# Designing a Minibinder for PrtN, One Variant at a Time

How can a small helical protein cover a surface that mixes oily side chains with charged and polar ones? Burying nonpolar groups is generally favorable, but polar groups stripped of water need new partners. This is the problem posed by a largely helical site on the pyocin activator protein PrtN from Pseudomonadota.

Target sequence: MNPTIDTGFMLALRYRAPVISLETACADFMPHLSIEVARRRAKVQTLPFPVFQADKSQKTTFFVNVSDLAAWLESSREQAAETWMKMHNMKTEK

Starting minibinder, with 63 residues in three helices: SDELEEFIYPFAFMAVIDGVSRETFLAIVRARLRERGASPGERRRLTRLAARQFDEYLARRSQ

Predicted structure:
């Protein structure tokens, strides 16, 4: 409804921080994952956004840059637009 | 499985923020599930999940 607002700006308003915990990110955007599964995926870097540890001694404590989360959400918007265009061209595939 | 439904959450969030109608959002969800090889049962279940998640994000925005 308003002028296009940058995804990073929206997330900054939501979190009021440049970095959030993996738990917070998953609660909002991957609620189907238990924290145990999310940490396993973080350790092997199979989450759809980058994660990092603030301290190597805290091997199960992961964080997410809000800017990286925003980039992932923007990518989801772009993929949706591609799908929308394919739907409108479906009759021409024959 | 988990990867099949994973795209729904960020897409629903962005659809709500962008003002995409519920109808359009769900149509795109169904198309993507079809492209990714979801069975008819999986498509019904995940489309229902997507509708629920869209409604939850929309409710949070207005509160």
């Amino acid at each position: 409804m308003n002028p296009t607002i940058d995804t990073g700006f929206m997330l900054a308003l939501r979190y009021r921080a440049p970095v959030i915990s993996l738990e917070t990110a998953c609660a909002d955007f991957m609620p189907h994952l238990s924290i145990e599964v999310a940490r396993r995926r973080a350790k092997v870097q199979t989450l759809p956004f980058p994660v990092f540890q603030a301290d190597k001694s805290q091997k199960t404590t992961f964080f997410v840059n809000v800017s990286d989360l925003a980039a992932w959400l923007e990518s989801s918007r772009e993929q949706a637009a591609e799908t929308w265009m394919k739907m409108h061209n479906m009759k021409t595939e024959k | 499985s988990d990867e099949l439904e994973e795209f729904i959450y960020p897409f629903a969030f962005m659809a709500v923020i962008d003002g995409v109608s519920r109808e359009t959002f769900l149509a795109i969800v169904r198309a993507r599930l079809r492209e990714r090889g979801a069975s008819p049962g999986e498509r019904r279940r995940l489309t229902r999940l997507a509708a629920r998640q869209f409604d939850e994000y929309l409710a949070r925005r207005s509160q």

All structures and binding outcomes here come from computation, and none has been measured. Each variant carries substitutions in the binder and is compared with the baseline, the best design so far.

## 1. Phe13Tyr

Q: What does Phe13Tyr do in helix 1?

A: It ranks worse and is not kept. Phe13 rests against target Leu11, Phe29 and Leu73, whereas the variant cannot be placed reliably. The added hydroxyl may be costly to bury among these nonpolar groups.

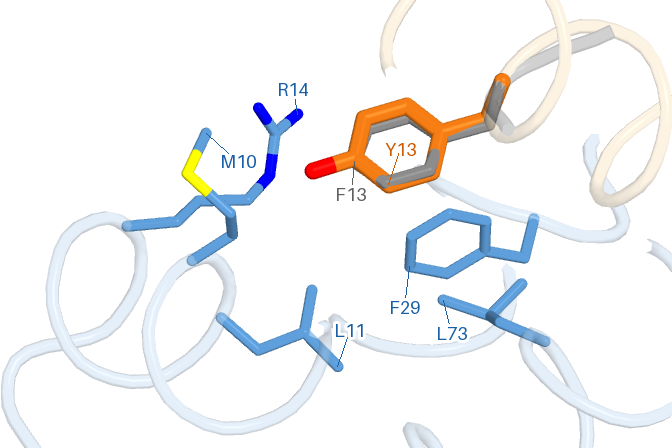
Phe13Tyr overlaid on the earlier pose, with the old side chain gray, the new one orange, and target residues including Leu11, Phe29 and Leu73 blue. Throughout, dashed lines are the polar contacts of just the one model drawn; the text follows the consensus of the predictions, so the two can differ.

## 2. Ile17Leu

Q: Does Ile17Leu, an exchange of isomers in helix 1, matter?

A: It is expected to reduce affinity, so isoleucine stays. Ile17 only grazes target Met10, yet the variant has no dependable binding mode. Branching may matter, though that faint contact does not explain the result.

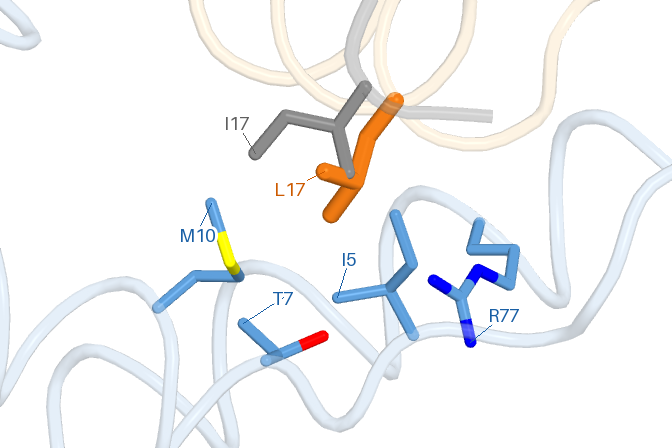
Ile17Leu beside target Ile5, Thr7, Met10 and Arg77.

## 3. Ala27Leu + Ala59Arg

Q: How does Ala27Leu + Ala59Arg, in helices 2 and 3, fare?

A: It is a predicted gain, and both substitutions enter the baseline. Leu27, like the alanine, only brushes target Met87, and position 59 has no lasting target contact before or after. Elsewhere, binder Pro10 gains target Leu73 and binder Ile17 gains target Met10. The benefit may be indirect, and neither substitution can be credited alone.

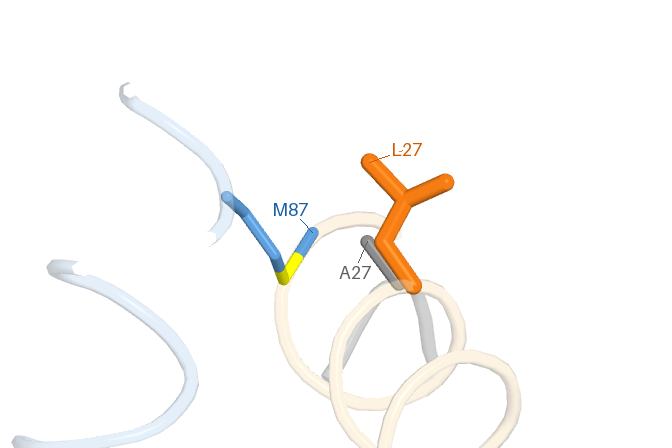
Ala27Leu beside target Met87.

## 4. Arg32Val

Q: What follows from Arg32Val in helix 2?

A: A large predicted loss leaves the baseline unchanged. Arg32 hydrogen-bonds to target Gln79 and lies against target Thr83, while the variant's placement is uncertain. Valine cannot form that side-chain bond and probably lacks the reach as well.

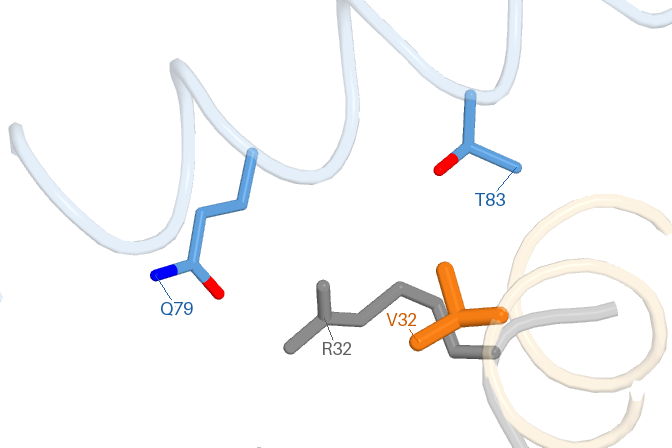
Arg32Val with target Gln79 and Thr83.

## 5. Phe13Leu

Q: What happens when Phe13Leu makes an aromatic side chain aliphatic?

A: The variant is predicted to bind much more weakly and is dropped. The ring meets target Leu11, Phe29 and Leu73, but no trustworthy complex emerges with leucine. Hydrophobicity alone seems insufficient without the ring's size and flat shape.

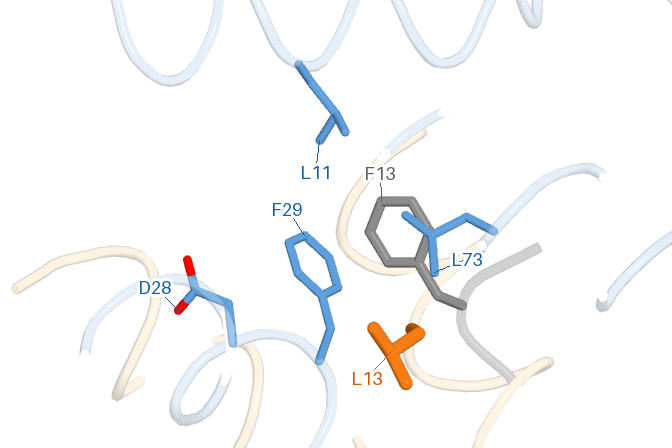
Phe13Leu among target Leu11, Asp28, Phe29 and Leu73.

## 6. Arg60Trp

Q: How does Arg60Trp in helix 3 affect binding?

A: It is predicted to boost binding and joins the baseline. Arg60 forms a salt bridge with target Asp28 but sits near the like charge of target Arg14. Tryptophan instead lies across target Met10, Arg14, Asp28 and Phe29, and binder Tyr57 also gains contact with that phenylalanine. Broader packing and less repulsion plausibly outweigh the lost bridge.

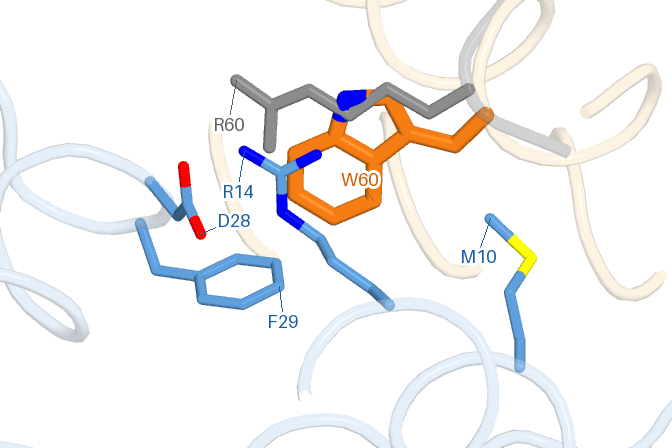
Arg60Trp with target Met10, Arg14, Asp28 and Phe29, the old binder overlaid on the new pose.

## 7. Ile17Ser

Q: What is the effect of Ile17Ser?

A: It ranks far worse and is discarded. In this baseline, Ile17 nestles against target Ile5 and Met10. The variant has no reliable docked arrangement, perhaps because small, polar serine cannot cover that oily patch.

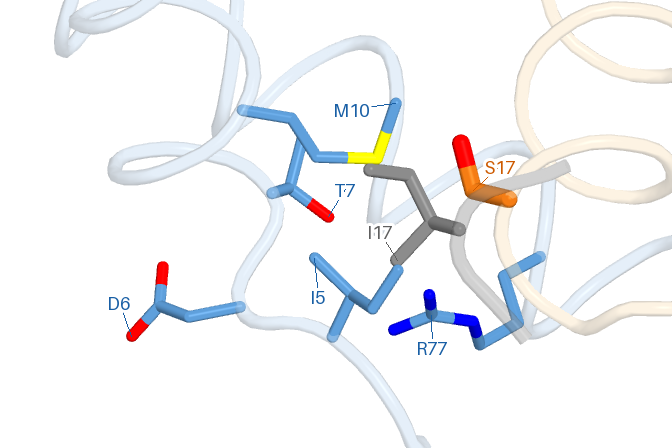
Ile17Ser near target Ile5, Thr7 and Met10.

## 8. Glu6His + Glu35Asp

Q: What does Glu6His + Glu35Asp do in helices 1 and 2?

A: It is expected to reduce affinity sharply, so neither is kept. Glu6 contacts target Met30 and His32 and forms a salt bridge with target Arg41; histidine retains only the methionine contact. Neither acid at binder position 35 engages the target steadily here. Losing the acid at position 6 is the likelier cause, although it is not isolated.

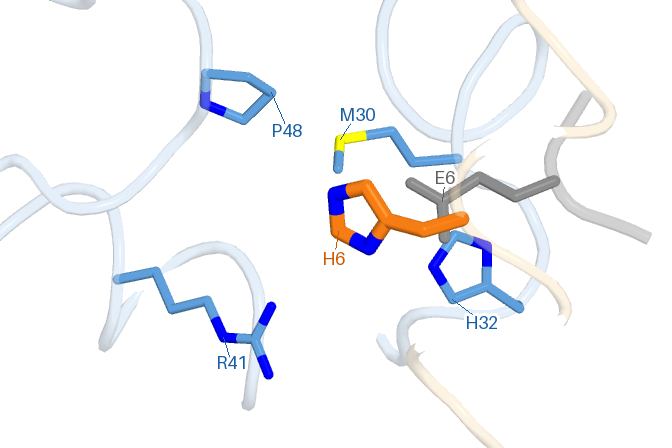
Glu6His with target Met30, His32, Arg41 and Pro48.

## 9. Glu6Asp + Arg61Leu

Q: How does Glu6Asp + Arg61Leu compare with the baseline?

A: It is predicted to bind more tightly, and both are carried forward. Asp6 hydrogen-bonds to target His32, replacing glutamate's packing and salt bridge. In helix 3, Arg61 only skims target Ile5 and Met10, whereas Leu61 settles against target Met10 and Arg14. A neutral, oily side chain may suit those neighbors better, but either substitution could drive the gain.

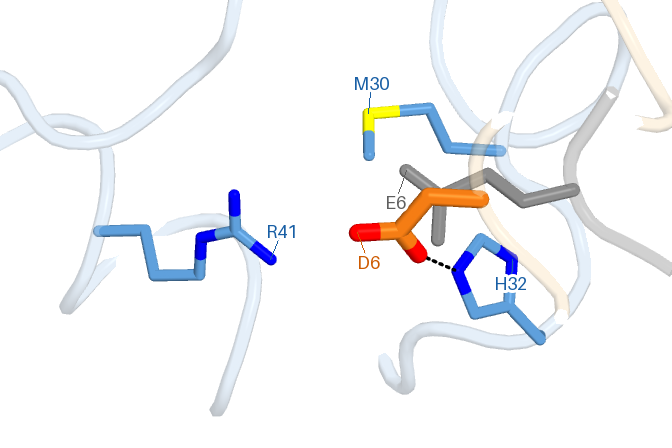
Glu6Asp with target Met30, His32 and Arg41.

## 10. Asp18Gln

Q: What comes of Asp18Gln in helix 1?

A: It is predicted to diminish binding greatly, so aspartate stays. Asp18 lies against target Arg77 in a salt bridge, while the variant lacks a credible bound position. Neutral glutamine cannot supply the charge pairing, which probably accounts for the loss.

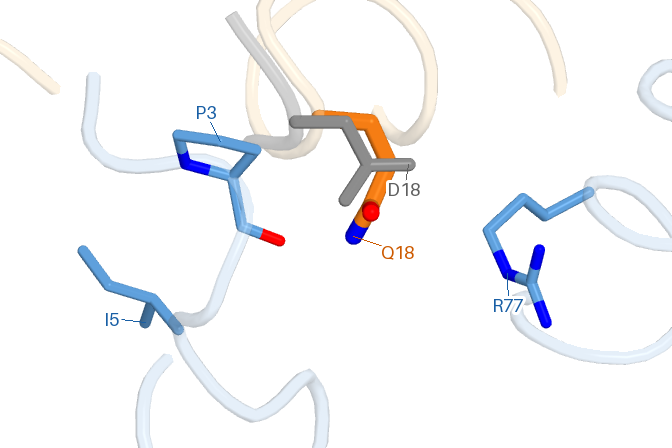
Asp18Gln near target Pro3, Ile5 and Arg77.

## 11. Ile28Ala

Q: How does Ile28Ala in helix 2 rank?

A: It ranks far worse and is set aside. Ile28 spans target Ala80, Thr83 and Trp84, but alanine reaches only the tryptophan. Binder Ala15 and Val20 gain contact with that ring, apparently without compensating for the missing bulk.

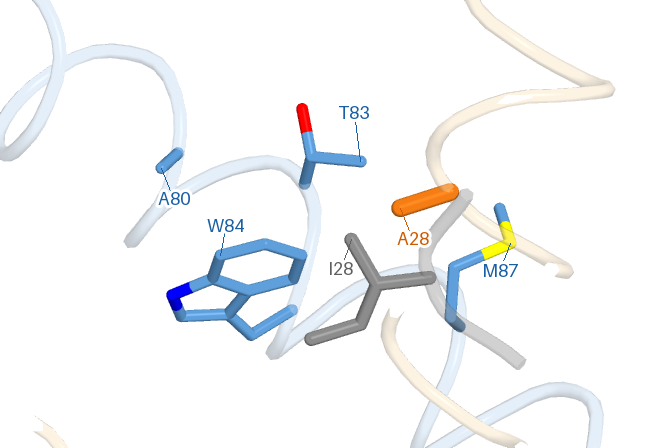
Ile28Ala against target Ala80, Thr83, Trp84 and Met87.

## 12. Tyr9His + Phe13Leu

Q: What does Tyr9His + Phe13Leu do on neighboring turns of helix 1?

A: The predicted loss is large, and the baseline stands. Tyr9 contacts target Phe29, Pro31 and His32, and Phe13 contacts target Met10, Phe29 and Leu73; the variant cannot be docked with confidence. Phe13Leu already ranks far worse alone, so the histidine's share is unknown.

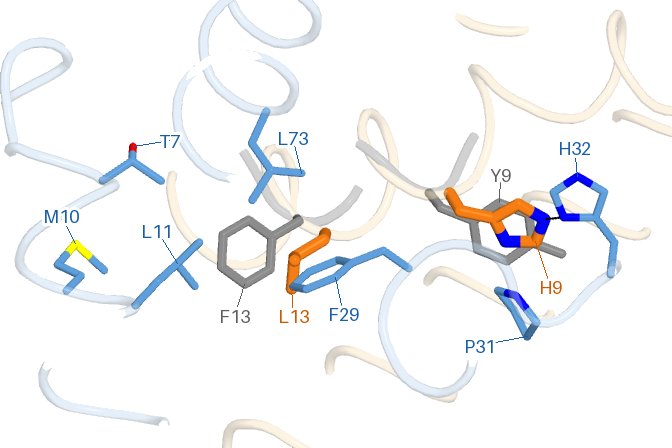
Tyr9His + Phe13Leu with target Met10, Phe29, Pro31, His32 and Leu73.

## 13. Met14Gln

Q: Does Met14Gln in helix 1 change the prediction?

A: The variant is predicted to bind far more weakly and is not kept. Met14 leans on target Leu73 and Glu74, whereas glutamine yields no convincing complex. The two are similar in length, suggesting that methionine's nonpolar character matters.

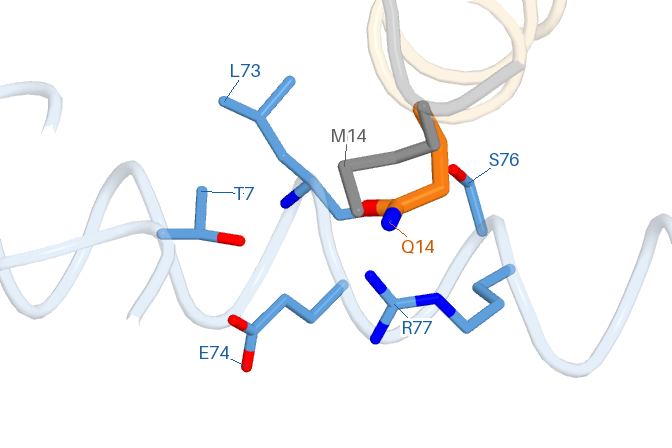
Met14Gln overlaid on the earlier pose, near target Leu73, Glu74 and Arg77.

## 14. Tyr9Ser + Tyr57Leu

Q: What results from Tyr9Ser + Tyr57Leu?

A: The pair is expected to reduce affinity greatly and is dropped. Tyr9 covers target Phe29, Pro31 and His32, while Tyr57 in helix 3 touches target Phe29 and hydrogen-bonds to the backbone of target Asp28. The variant's binding mode is unresolved. Losing either ring, or that hydrogen bond, could be responsible.

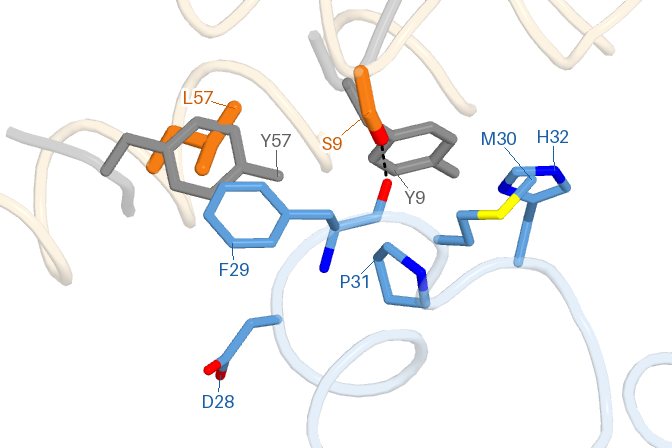
Tyr9Ser + Tyr57Leu along target Asp28 through His32.

## 15. Trp60Arg

Q: What happens when Trp60Arg restores the starting residue?

A: It ranks better and becomes the baseline. By now Trp60 contacts target Leu11 and has a backbone hydrogen bond with target Arg14. Arginine recovers the salt bridge to target Asp28, despite the nearby positive charge, and binder Ile17 regains target Met10. The contrast with variant 6 suggests that context matters, possibly because binder Leu61 now covers some of the surface tryptophan once did.

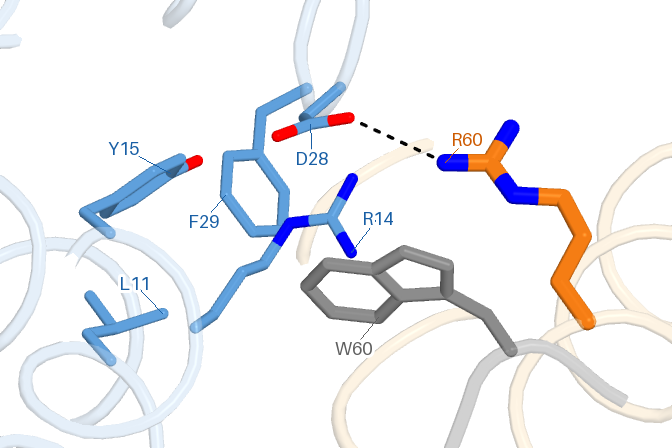
Trp60Arg with target Leu11, Arg14, Asp28 and Phe29.

## 16. Asp6Glu + Phe13Tyr

Q: How does Asp6Glu + Phe13Tyr fare?

A: It is a predicted loss, and neither is kept. Both acids at position 6 now contact target Met30 and His32 and pair with target Arg41, but only aspartate hydrogen-bonds to the histidine. Tyr13 keeps target Phe29 and Leu73 while trading target Met10 for Leu11. A hydroxyl penalty would agree with variant 1, though both substitutions may contribute.

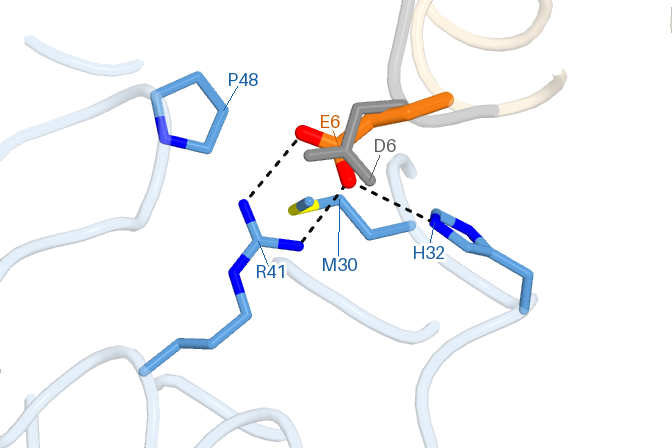
Asp6Glu with target Met30, His32, Arg41 and Pro48.

## 17. Ala31Leu

Q: What does Ala31Leu do in helix 2?

A: It is predicted to diminish binding, so alanine stays. Leucine keeps alanine's contact with target Met87 and adds target Thr83, and binder Leu27 also gains that methionine. These added contacts do not explain the loss.

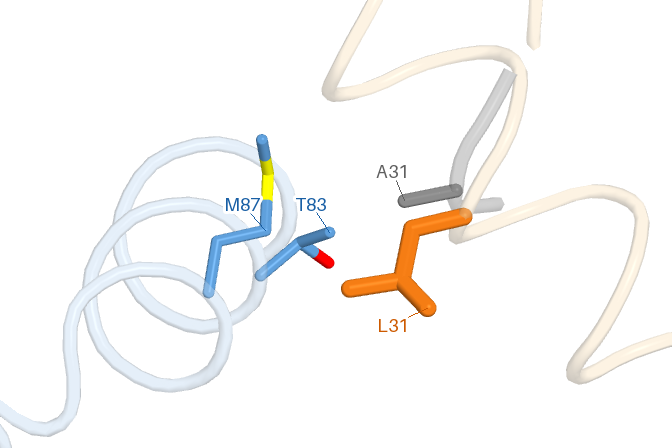
Ala31Leu beside target Thr83 and Met87.

## 18. Met14Gln + Leu27Trp

Q: Where does Met14Gln + Leu27Trp rank?

A: It ranks far worse and is discarded. Met14 lies against target Leu73 and Arg77, and Leu27 against target Trp84; the variant has no well-defined placement. Given variant 13, glutamine could account for the loss, leaving tryptophan's own effect unclear.

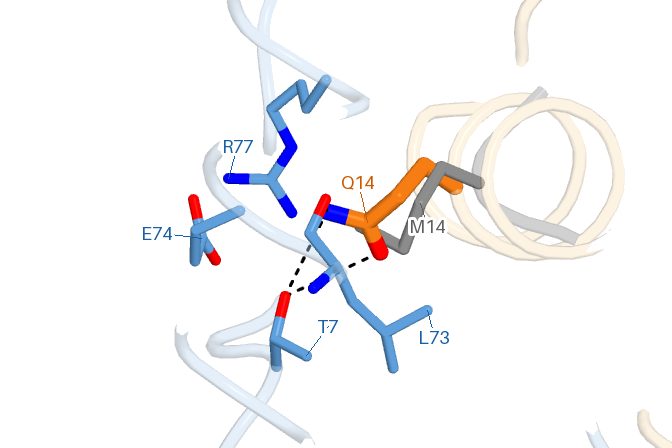
Met14Gln with target Thr7, Leu73, Glu74 and Arg77.

## 19. Asp6His + Tyr9His

Q: What is predicted for Asp6His + Tyr9His?

A: Binding is predicted to be much weaker, so the baseline stands. Asp6 engages target Met30, His32 and Arg41, and Tyr9 meets target Phe29, Pro31 and His32. No reliable complex emerges with the histidines, which probably replace neither the negative charge nor the larger ring. Their separate effects are unknown.

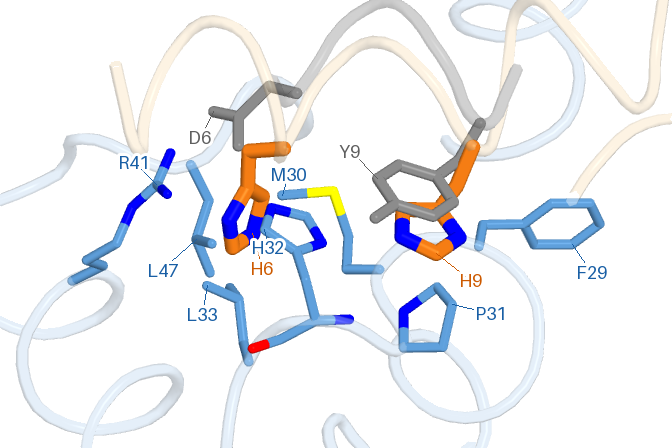
Asp6His + Tyr9His overlaid on the earlier pose, near target Phe29, Met30, Pro31, His32 and Arg41.

## The final design and what PrtN wants

The best design is variant 15: SDELEDFIYPFAFMAVIDGVSRETFLLIVRARLRERGASPGERRRLTRLAARQFDEYLRRLSQ

It carries Glu6Asp + Ala27Leu + Ala59Arg + Arg61Leu, ranks far better than the start, and has a confidently predicted interface.

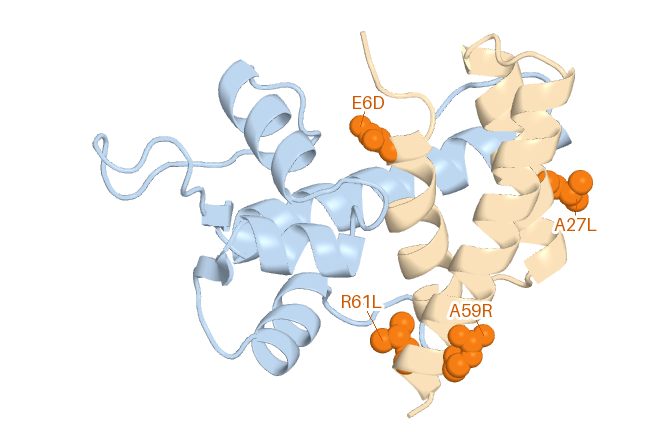
The final complex, with the target pale blue, the binder pale orange, and side chains that differ from the start as orange spheres.

The predictions favor a nonpolar face on binder helix 1: phenylalanine at 13 against target Phe29 and Leu73, methionine at 14, and isoleucine at 17 over target Met10. Tyrosines at binder positions 9 and 57 also appear useful, though they are replaced only in paired substitutions. Acids flank the helix 1 face, with binder Asp6 near target His32 and Arg41, and binder Asp18 paired with target Arg77.

On helix 2, the predictions favor isoleucine's bulk at 28 against target Ala80, Thr83 and Trp84, small alanine at 31, and arginine at 32 reaching target Gln79. On helix 3, the preference at 60 depends on context, with arginine facing target Asp28 favored once binder Asp6 and Leu61 are present. The retained substitutions arrive in pairs, so their individual value is unresolved.

The changes to avoid, by these predictions, are adding polarity at binder positions 13, 14 or 17, swapping in leucine at 13 or 17, removing the flanking acids, shortening 28 or 32, and enlarging 31 merely to add contact.